Engineer: We have a nanobody posed against a target, the TrfB transcriptional repressor protein domain-containing protein from Pseudomonas. Residues are numbered sequentially along each chain, not by an antibody scheme.
The target sequence: MPERYTLEHWEQCLPAMKRLHPDTLAIARAVFVDGVKPIEVARHTGRSAQNVNSALKRVEPYLQKGAAGLVFVGVWLPPDLAEQVRQMAAQYEPNEGGSPQ
The starting nanobody: QVQLVESGGSLVQPGGSLRLSCAASGRTSLVLVSGWFRQAPGKEREFVAAIRLYNGRTNYADSAKGRFTLSRDNTKNTVYLQMNSLKPDDTAVYYCAASSSLSRISNPEEYQYWGQGTQVTVSS

Predicted structure:
């Protein structure tokens, strides 16, 4: 059984996951928060086990970042301040592909 | 994406019975919970009952327990609320709702899809 997370934890991570497809989020919430077995999600939805597992793999890193104590912050900033924020955040993103400057 | 249509609301005498239906259409494959709420004039929507669509487990409000039975027909994407021993206090508009989450199933804010409602009136 995949690791379970509280609803509060899910909600704290959700702003970071808004680019994911709603179907992916619904599948992952059912498993990670609500405790529905992946095979039961597949049976109920008519999706393959592989499709369900792919959704779980897409979401799990975000939940793990929250469990490590990271907090997602989404704000509107002028471009120069936004770049400063991106630079501060870079140290917490393994293999973000950032180039040294 | 999901449309819900209630039917079966009617005028009935105290002690009578009524069966409400909620038919779902559209993208129903990710709907995990279906619930019934009711709203009397001037009151907030009140939880009545919910069913987990993947295993059939039900939850009932105290006011419904022992009198109402929620069931499902998976082949028709329809849930039924059988209401027995009806009382004047049961008079309300009954709404069907659906959600992709099992969390807080008695909380109307957790439901993404709602029907238009069906009137149930219990009067002599």
């Amino acid at each position: 059984m995949p690791e379970r997370y509280t609803l509060e934890h899910w909600e704290q991570c959700l702003p970071a996951m808004k680019r994911l497809h709603p179907d992916t989020l619904a599948i992952a919430r059912a498993v990670f928060v609500d405790g529905v077995k992946p095979i039961e999600v597949a049976r109920h939805t008519g999706r393959s086990a592989q499709n369900v597992n792919s959704a779980l793999k897409r979401v799990e890193p975000y939940l793990q970042k929250g469990a490590a104590g990271l907090v997602f912050v989404g704000v509107w900033l002028p471009p120069d301040l936004a770049e400063q924020v991106r630079q501060m955040a870079a140290q917490y993103e393994p293999n973000e592909g950032g180039s040294p400057q | 994406q999901v449309q819900l249509v209630e039917s079966g609301g009617s005028l009935v005498q105290p002690g009578g019975s009524l069966r409400l239906s909620c038919a779902a259409s559209g993208r129903t494959s990710l709907v995990l919970v279906s619930g019934w709420f009711r709203q009397a004039p001037g009151k907030e929507r009140e939880f009545v009952a919910a069913i987990r669509l993947y295993n059939g487990r039900t939850n009932y409000a105290d006011s419904a327990k022992g009198r109402f039975t929620l069931s499902r027909d998976n082949t028709k994407n329809t849930v039924y609320l059988q209401m027995n021993s009806l009382k004047p206090d049961d008079t309300a508009v009954y709404y069907c709702a659906a959600s992709s989450s099992l969390s807080r199933i008695s909380n109307p804010e957790e439901y993404q899809y709602w029907g238009q409602g069906t009137q149930v009136t219990v009067s002599s």
How does it sit?

Analyst: Mostly on the target's helices, using all three binding loops. In CDR1, the binder's Arg27 forms a salt bridge with the target's Asp23, Ser29 rests against Thr45, Leu30 nestles among Asp23, Ile27 and Thr45, the backbone of Val31 hydrogen-bonds to His44, and Leu32 covers Ala30 and His44. From CDR2, Tyr54 lies against Val36 and His44. In CDR3, Ser101 hydrogen-bonds to Arg29, the backbone of Leu102 does the same to Asp34, Ser103 meets Leu7 and Asp34, Arg104 lies against Leu7, and Glu110 pairs with Arg29, though it sits near the acidic Glu11. Both the structures and the verdicts on binding are computed: each verdict comes from a predicted interface score, not a measurement.

Engineer: This starting design is the current lead, then. The first step is Y54K. What did the tyrosine do?

Analyst: Tyr54 contacts the target's Val36 and His44. The mutation brings a predicted loss, so the lead stands. The model places Lys54 too uncertainly to name new contacts. A likely reason is that a charged, flexible chain replaces an aromatic ring beside a valine and a histidine.

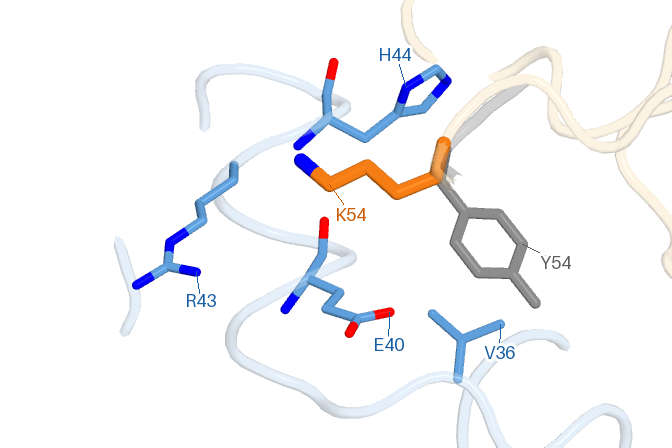
Y54K laid onto the earlier design's pose, with the old side chain in gray, the new one in orange and the target's Val36, Glu40, Arg43 and His44 in blue. Dashes in these pictures mark polar contacts in a single prediction; the text follows the consensus of the predictions, so the two can differ.

Engineer: The next step tries arginine there instead, Y54R.

Analyst: The same two contacts, Val36 and His44, are at stake. Again the prediction is a loss, and the current lead is unchanged. Arg54 has no reliable placement either. The result fits the same inference: positive charge doesn't make up for the lost ring.

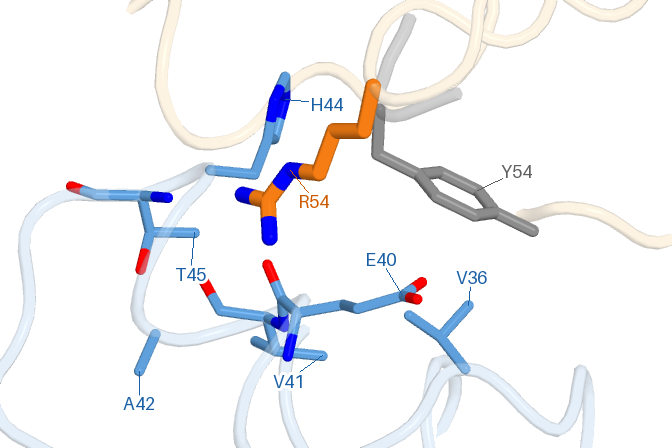
Y54R laid onto the earlier design's pose, near the target's Val36, Glu40, Val41, Ala42, His44 and Thr45.

Engineer: Now to CDR1, with L32Q.

Analyst: Leu32 covers the target's Ala30 and His44. Exchanging it for glutamine gives a predicted loss, and Leu32 stays. No trustworthy contacts can be read for Gln32. Probably a polar side chain is a poor substitute for a greasy one against Ala30.

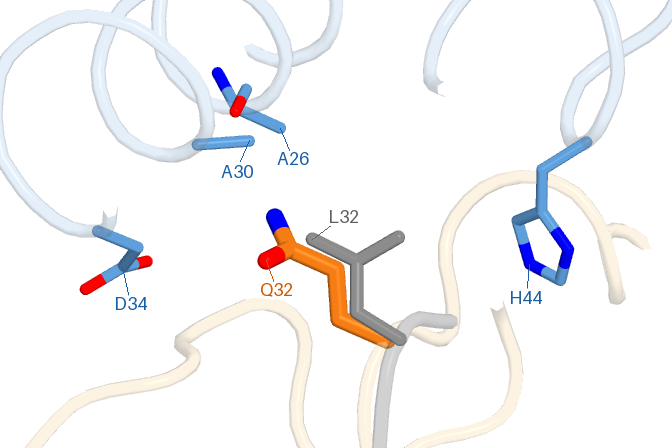
L32Q laid onto the earlier design's pose, with the target's Ala26, Ala30, Asp34 and His44.

Engineer: L53I comes next, a swap between two hydrophobic residues of the same size.

Analyst: Leu53, in CDR2, only grazes the target's His44. Even so, the step is a predicted loss and isn't kept. The pose of Ile53 is unclear, and so slight a contact doesn't explain the result.

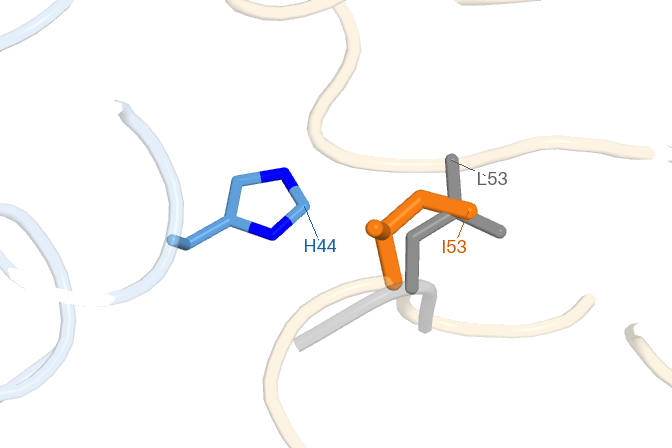
L53I laid onto the earlier design's pose, with the target's His44.

Engineer: And L53K, at the same position?

Analyst: The starting point is the same marginal touch on His44. Here too a loss is predicted, leaving the lead as it was. Lys53 can't be placed with confidence, and the contacts again offer no clear cause.

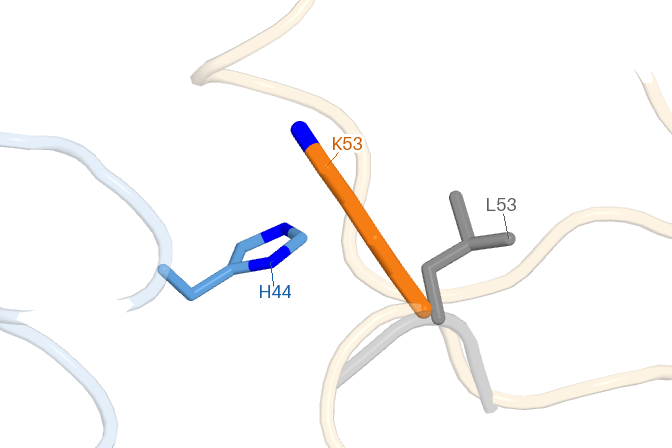
L53K laid onto the earlier design's pose, with the target's His44.

Engineer: Back to Tyr54 with Y54Q, which is polar but uncharged.

Analyst: That puts the contacts with Val36 and His44 at risk once more. The outcome is a predicted loss, and Tyr54 remains. Gln54 has no dependable pose. Since a neutral side chain fares no better than the charged ones, the missing aromatic ring looks like the common factor.

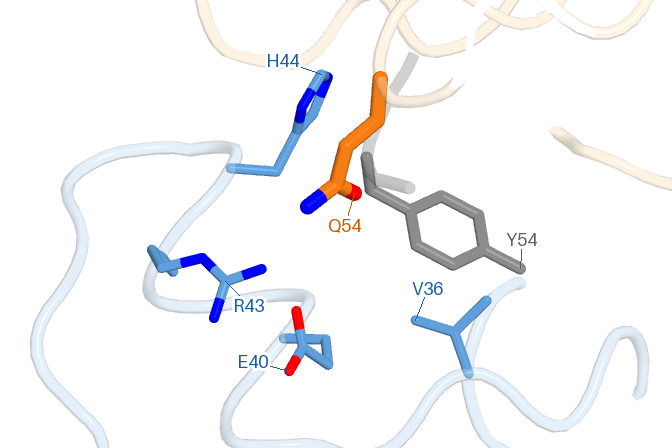
Y54Q, with the target's Val36, Glu40, Arg43 and His44.

Engineer: This step joins two mutations, S29T + L102K.

Analyst: Ser29 rests on the target's Thr45, while Leu102 lies against Asp34 and hydrogen-bonds to it through its backbone. Together the changes give a predicted loss, so neither is adopted. Both new residues are poorly resolved. Lysine might have been expected to suit an acidic neighbor, but the pair can't show which mutation does the harm.

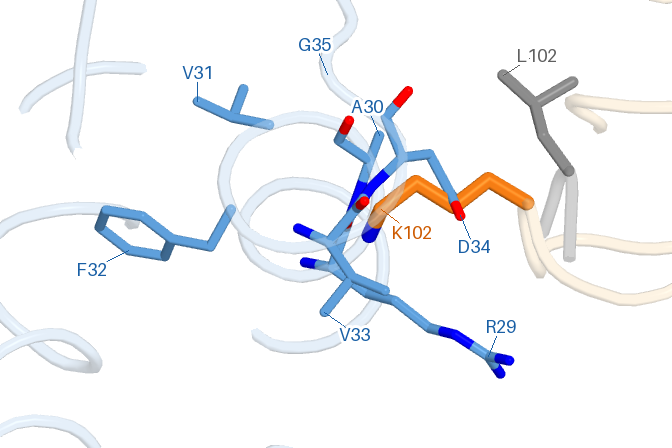
L102K laid onto the earlier design's pose, with the target's Arg29, Ala30, Val31, Phe32, Val33, Asp34 and Gly35.

Engineer: V33A trims a side chain in CDR1. Does Val33 touch the target?

Analyst: Not in any lasting way. The step is a predicted gain, and V33A enters the current lead. Ala33 makes no lasting contact either; the one change listed is that the binder's Arg104 now sits near the target's Arg29, which should be mildly unfavorable. The contacts therefore don't explain the gain.

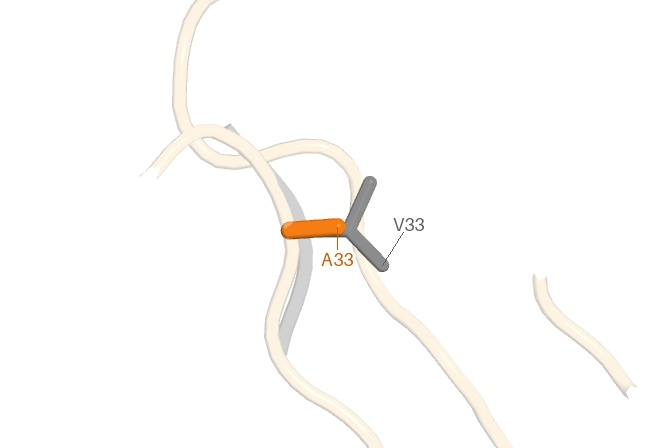
V33A, where no target residue is close enough to be drawn.

Engineer: On that new lead, the step is L30N + L102R.

Analyst: Leu30 sits among the target's Asp23, Ile27 and Thr45, and Leu102 has its packing and backbone hydrogen bond at Asp34. The pair causes a large predicted loss and is dropped. Neither new residue has a clear position. Losing a hydrophobic side chain beside Ile27 may contribute, but the two effects can't be separated.

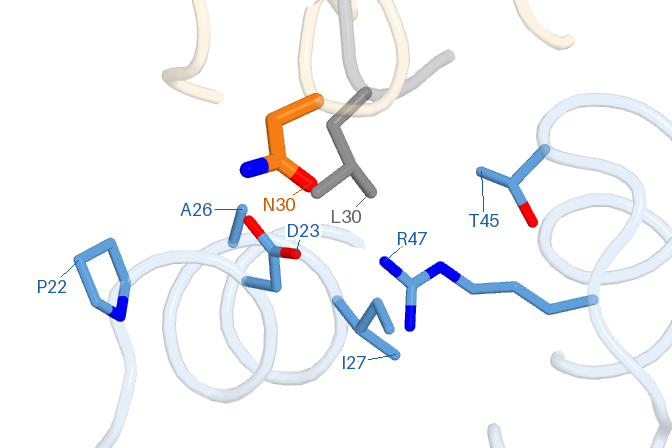
L30N laid onto the earlier design's pose, with the target's Pro22, Asp23, Ala26, Ile27, Thr45 and Arg47.

Engineer: S29H, on its own this time.

Analyst: The small Ser29 touches the target's Thr45. Histidine there brings a large predicted loss, and the serine is retained. His29 isn't placed confidently. Its greater bulk is a plausible cause, though the model shows no specific clash.

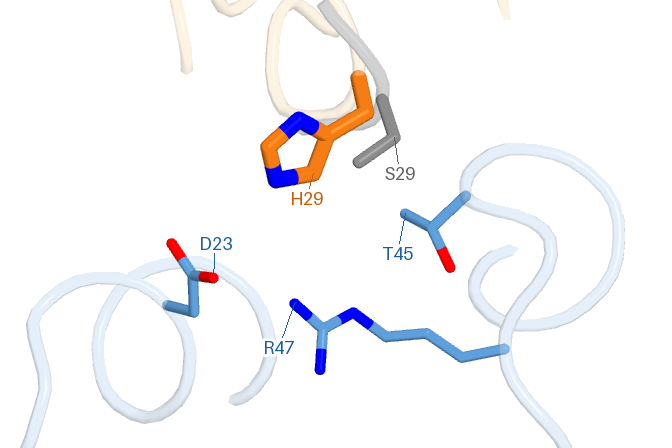
S29H, with the target's Asp23, Thr45 and Arg47.

Engineer: Another pair, in CDR3: S100R + Q112L.

Analyst: Ser100 just brushes the target's Ala26, and Gln112 has no lasting contact. The result is a predicted gain, and both mutations join the current lead. Arg100 now forms a salt bridge with Asp23, whereas Leu112 still touches nothing consistently. Opposite charges make Arg100 the easier half to rationalize, but the two were never tested apart.

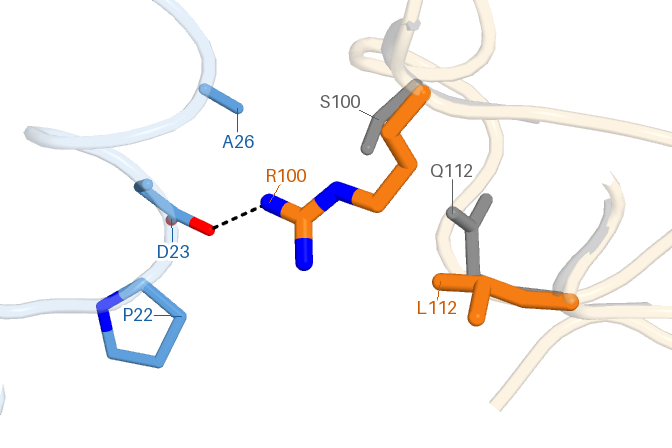
S100R + Q112L, with the target's Pro22, Asp23 and Ala26.

Engineer: L32F returns to a position where glutamine was tried.

Analyst: In the current lead, Leu32 lies against the target's His44 only. Phenylalanine gives a predicted gain and is carried forward. Phe32 reaches both Ala30 and His44. A larger, aromatic, still hydrophobic side chain probably covers this patch better, which also agrees with the glutamine result.

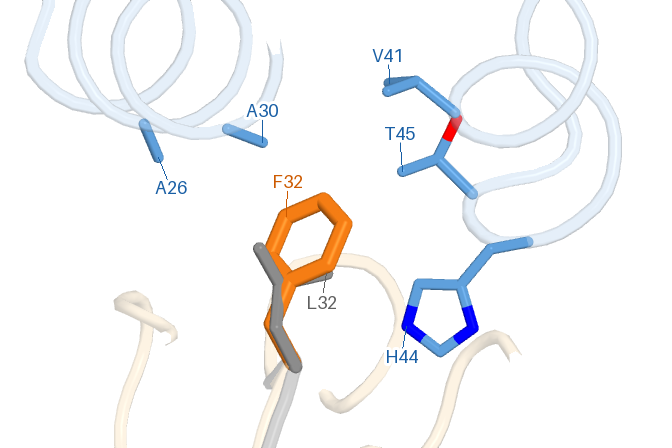
L32F, with the target's Ala26, Ala30, Val41, His44 and Thr45.

Engineer: Next, L53N + S101D.

Analyst: Leu53 has its faint touch on His44, and Ser101 both packs against and hydrogen-bonds to the target's Arg29. The step is a large predicted loss, so the lead holds. Asp101 does gain a salt bridge with Arg29, but Asn53 adds nothing, and the binder's Tyr54 loses its contact with Glu40. An added charge pair evidently isn't enough here, and the blame can't be divided between the two mutations.

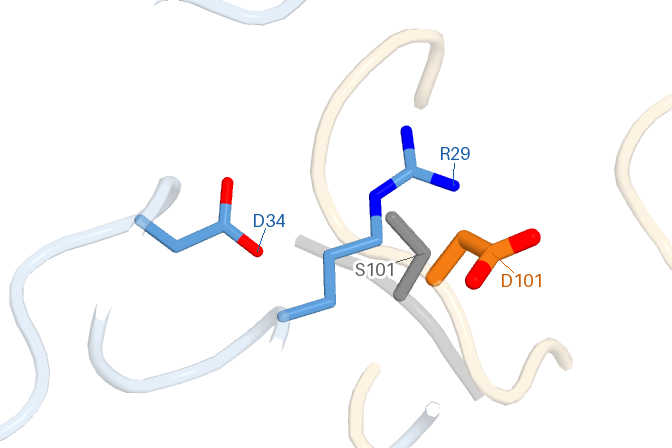
S101D, with the target's Arg29 and Asp34.

Engineer: R104F puts an aromatic ring in CDR3.

Analyst: Arg104 packs against the target's Leu7 and forms a salt bridge with Glu11, despite having Arg29 nearby. Replacing it produces a large predicted loss, and the arginine stays. Phe104 keeps Leu7 but can't pair with Glu11. That lost charge pairing is the likeliest reason, though Leu30, Arg100 and Ser101 each give up a contact as well.

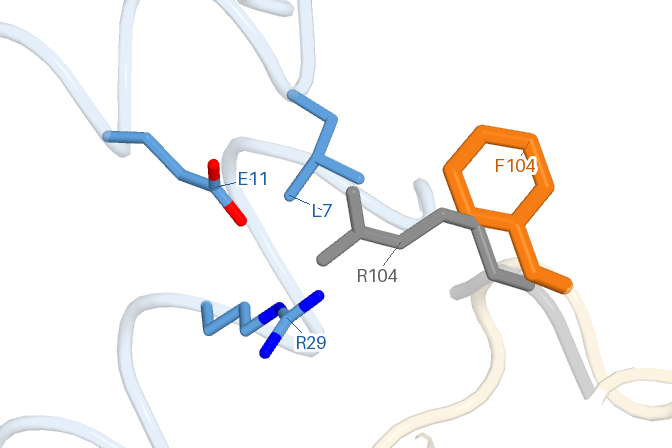
R104F, with the target's Leu7, Glu11 and Arg29.

Engineer: What about L30A, which shortens the side chain but keeps it nonpolar?

Analyst: Leu30 reaches Asp23, Ile27 and Thr45 on the target. The step is a predicted loss, and Leu30 is kept. Ala30 in the binder holds on to Asp23 alone. Phe32 picks up the target's Ala26, but Leu102's backbone hydrogen bond to Asp34 disappears. The simplest inference is that alanine is too small to fill the space.

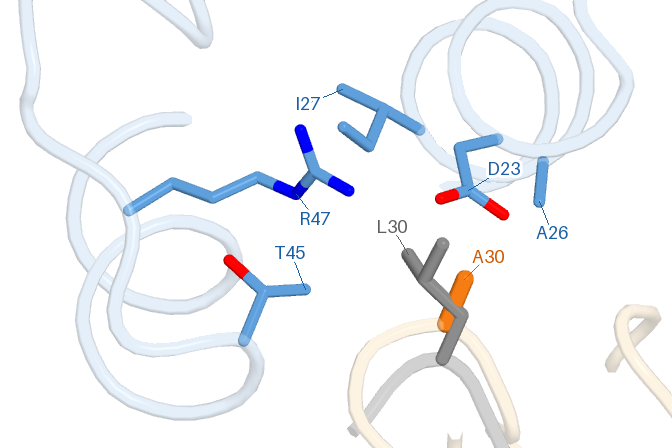
L30A, with the target's Asp23, Ala26, Ile27, Thr45 and Arg47.

Engineer: Y54F + R100P keeps the ring at 54 and removes the arginine at 100.

Analyst: Tyr54 now spans the target's Val36, Glu40 and His44, while Arg100 pairs with Asp23 and lies on Ala26. A loss is predicted, and the lead is unaltered. Phe54 keeps Val36 and His44 but misses Glu40; Pro100 only skims Ala26. Proline has no charge to offer Asp23, a probable part of the cost, but the share due to Phe54 is unknown.

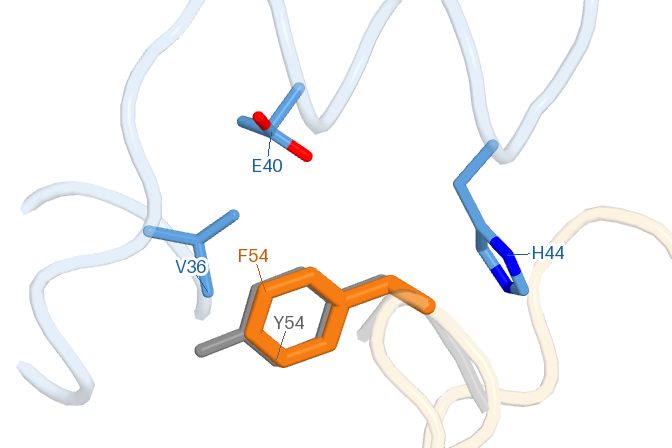
Y54F, with the target's Val36, Glu40 and His44.

Engineer: And Y54D + S103I?

Analyst: Tyr54 has the same three contacts, and Ser103 touches Leu7 while hydrogen-bonding to Arg29 and Asp34. The pair brings a large predicted loss and is rejected. Asp54 keeps only Val36. Ile103 moves onto Val33 and Asp34, without those hydrogen bonds, and Leu30 loses Ile27 and Thr45. Isoleucine's side chain can't hydrogen-bond, which may matter, but the mutations remain entangled.

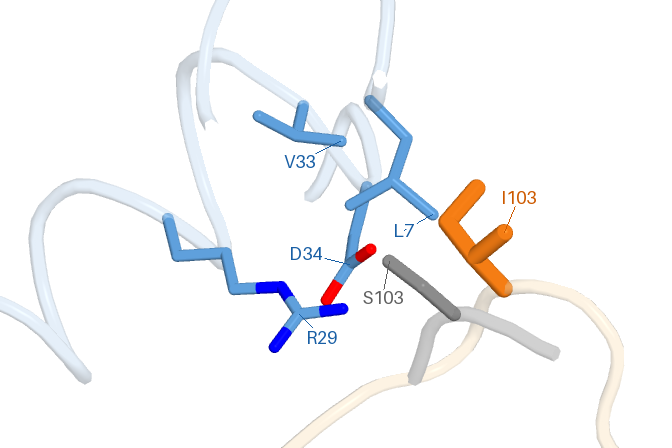
S103I, with the target's Leu7, Arg29, Val33 and Asp34.

Engineer: Then Y54G + L102V.

Analyst: At stake are Tyr54's contacts with Val36, Glu40 and His44, and Leu102's packing and backbone hydrogen bond at Asp34. The prediction is a large loss, and the lead is kept. Neither Gly54 nor Val102 is placed reliably. Glycine has no side chain to cover the target, a reasonable partial explanation, but valine's effect is not isolated.

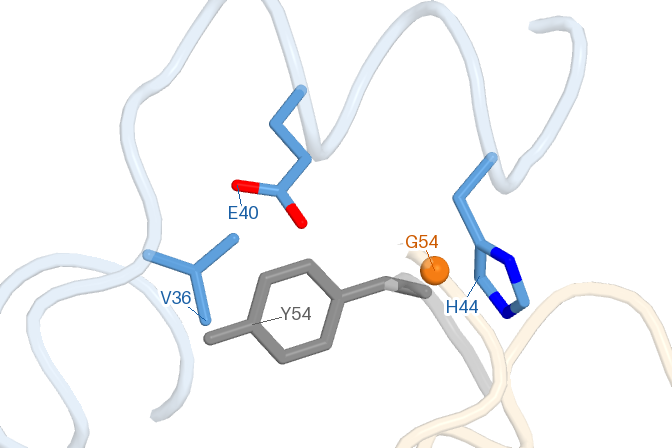
Y54G, with the target's Val36, Glu40 and His44.

Engineer: That was the last step. Which design comes out best?

Analyst: The one carrying V33A, S100R + Q112L and L32F, a large predicted gain over the start. Its modelled interface is only moderately confident, and whether it really binds is unknown.
The best design's sequence: QVQLVESGGSLVQPGGSLRLSCAASGRTSLVFASGWFRQAPGKEREFVAAIRLYNGRTNYADSAKGRFTLSRDNTKNTVYLQMNSLKPDDTAVYYCAASRSLSRISNPEEYLYWGQGTQVTVSS

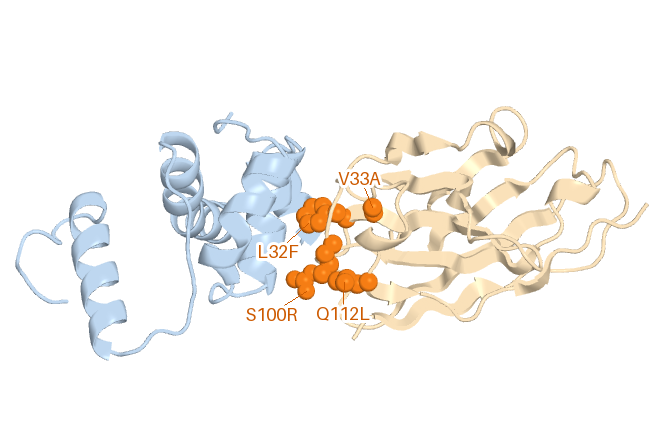
The whole final complex, with the target in pale blue, the binder in pale orange and the side chains that differ from the start as orange spheres.

Engineer: So what does this target want from a binder?

Analyst: The predictions favor a hydrophobic CDR1 surface. Position 32 needs a large nonpolar side chain, with phenylalanine ahead of leucine and glutamine worse, to cover the target's Ala30 and His44. Leucine at 30 suits the area around Ile27 and Thr45, where alanine falls short. Position 29 favors a small serine over histidine.

In CDR2, keep Tyr54 against Val36, Glu40 and His44. Lysine, arginine and glutamine each lose on their own; phenylalanine, aspartate and glycine were tried only in losing pairs. Leu53 is also best left alone, for reasons the contacts don't reveal.

In CDR3, charge should match charge: Arg104 answers Glu11, and Arg100 probably helps by answering Asp23, though it arrived with Q112L. Ser101, Leu102 and Ser103 are worth keeping around Arg29 and Asp34, a more tentative lesson because every change there came in a pair. An extra salt bridge is no guarantee, as S101D shows within its pair. And V33A is a reminder that a residue without lasting target contact can still shift the prediction.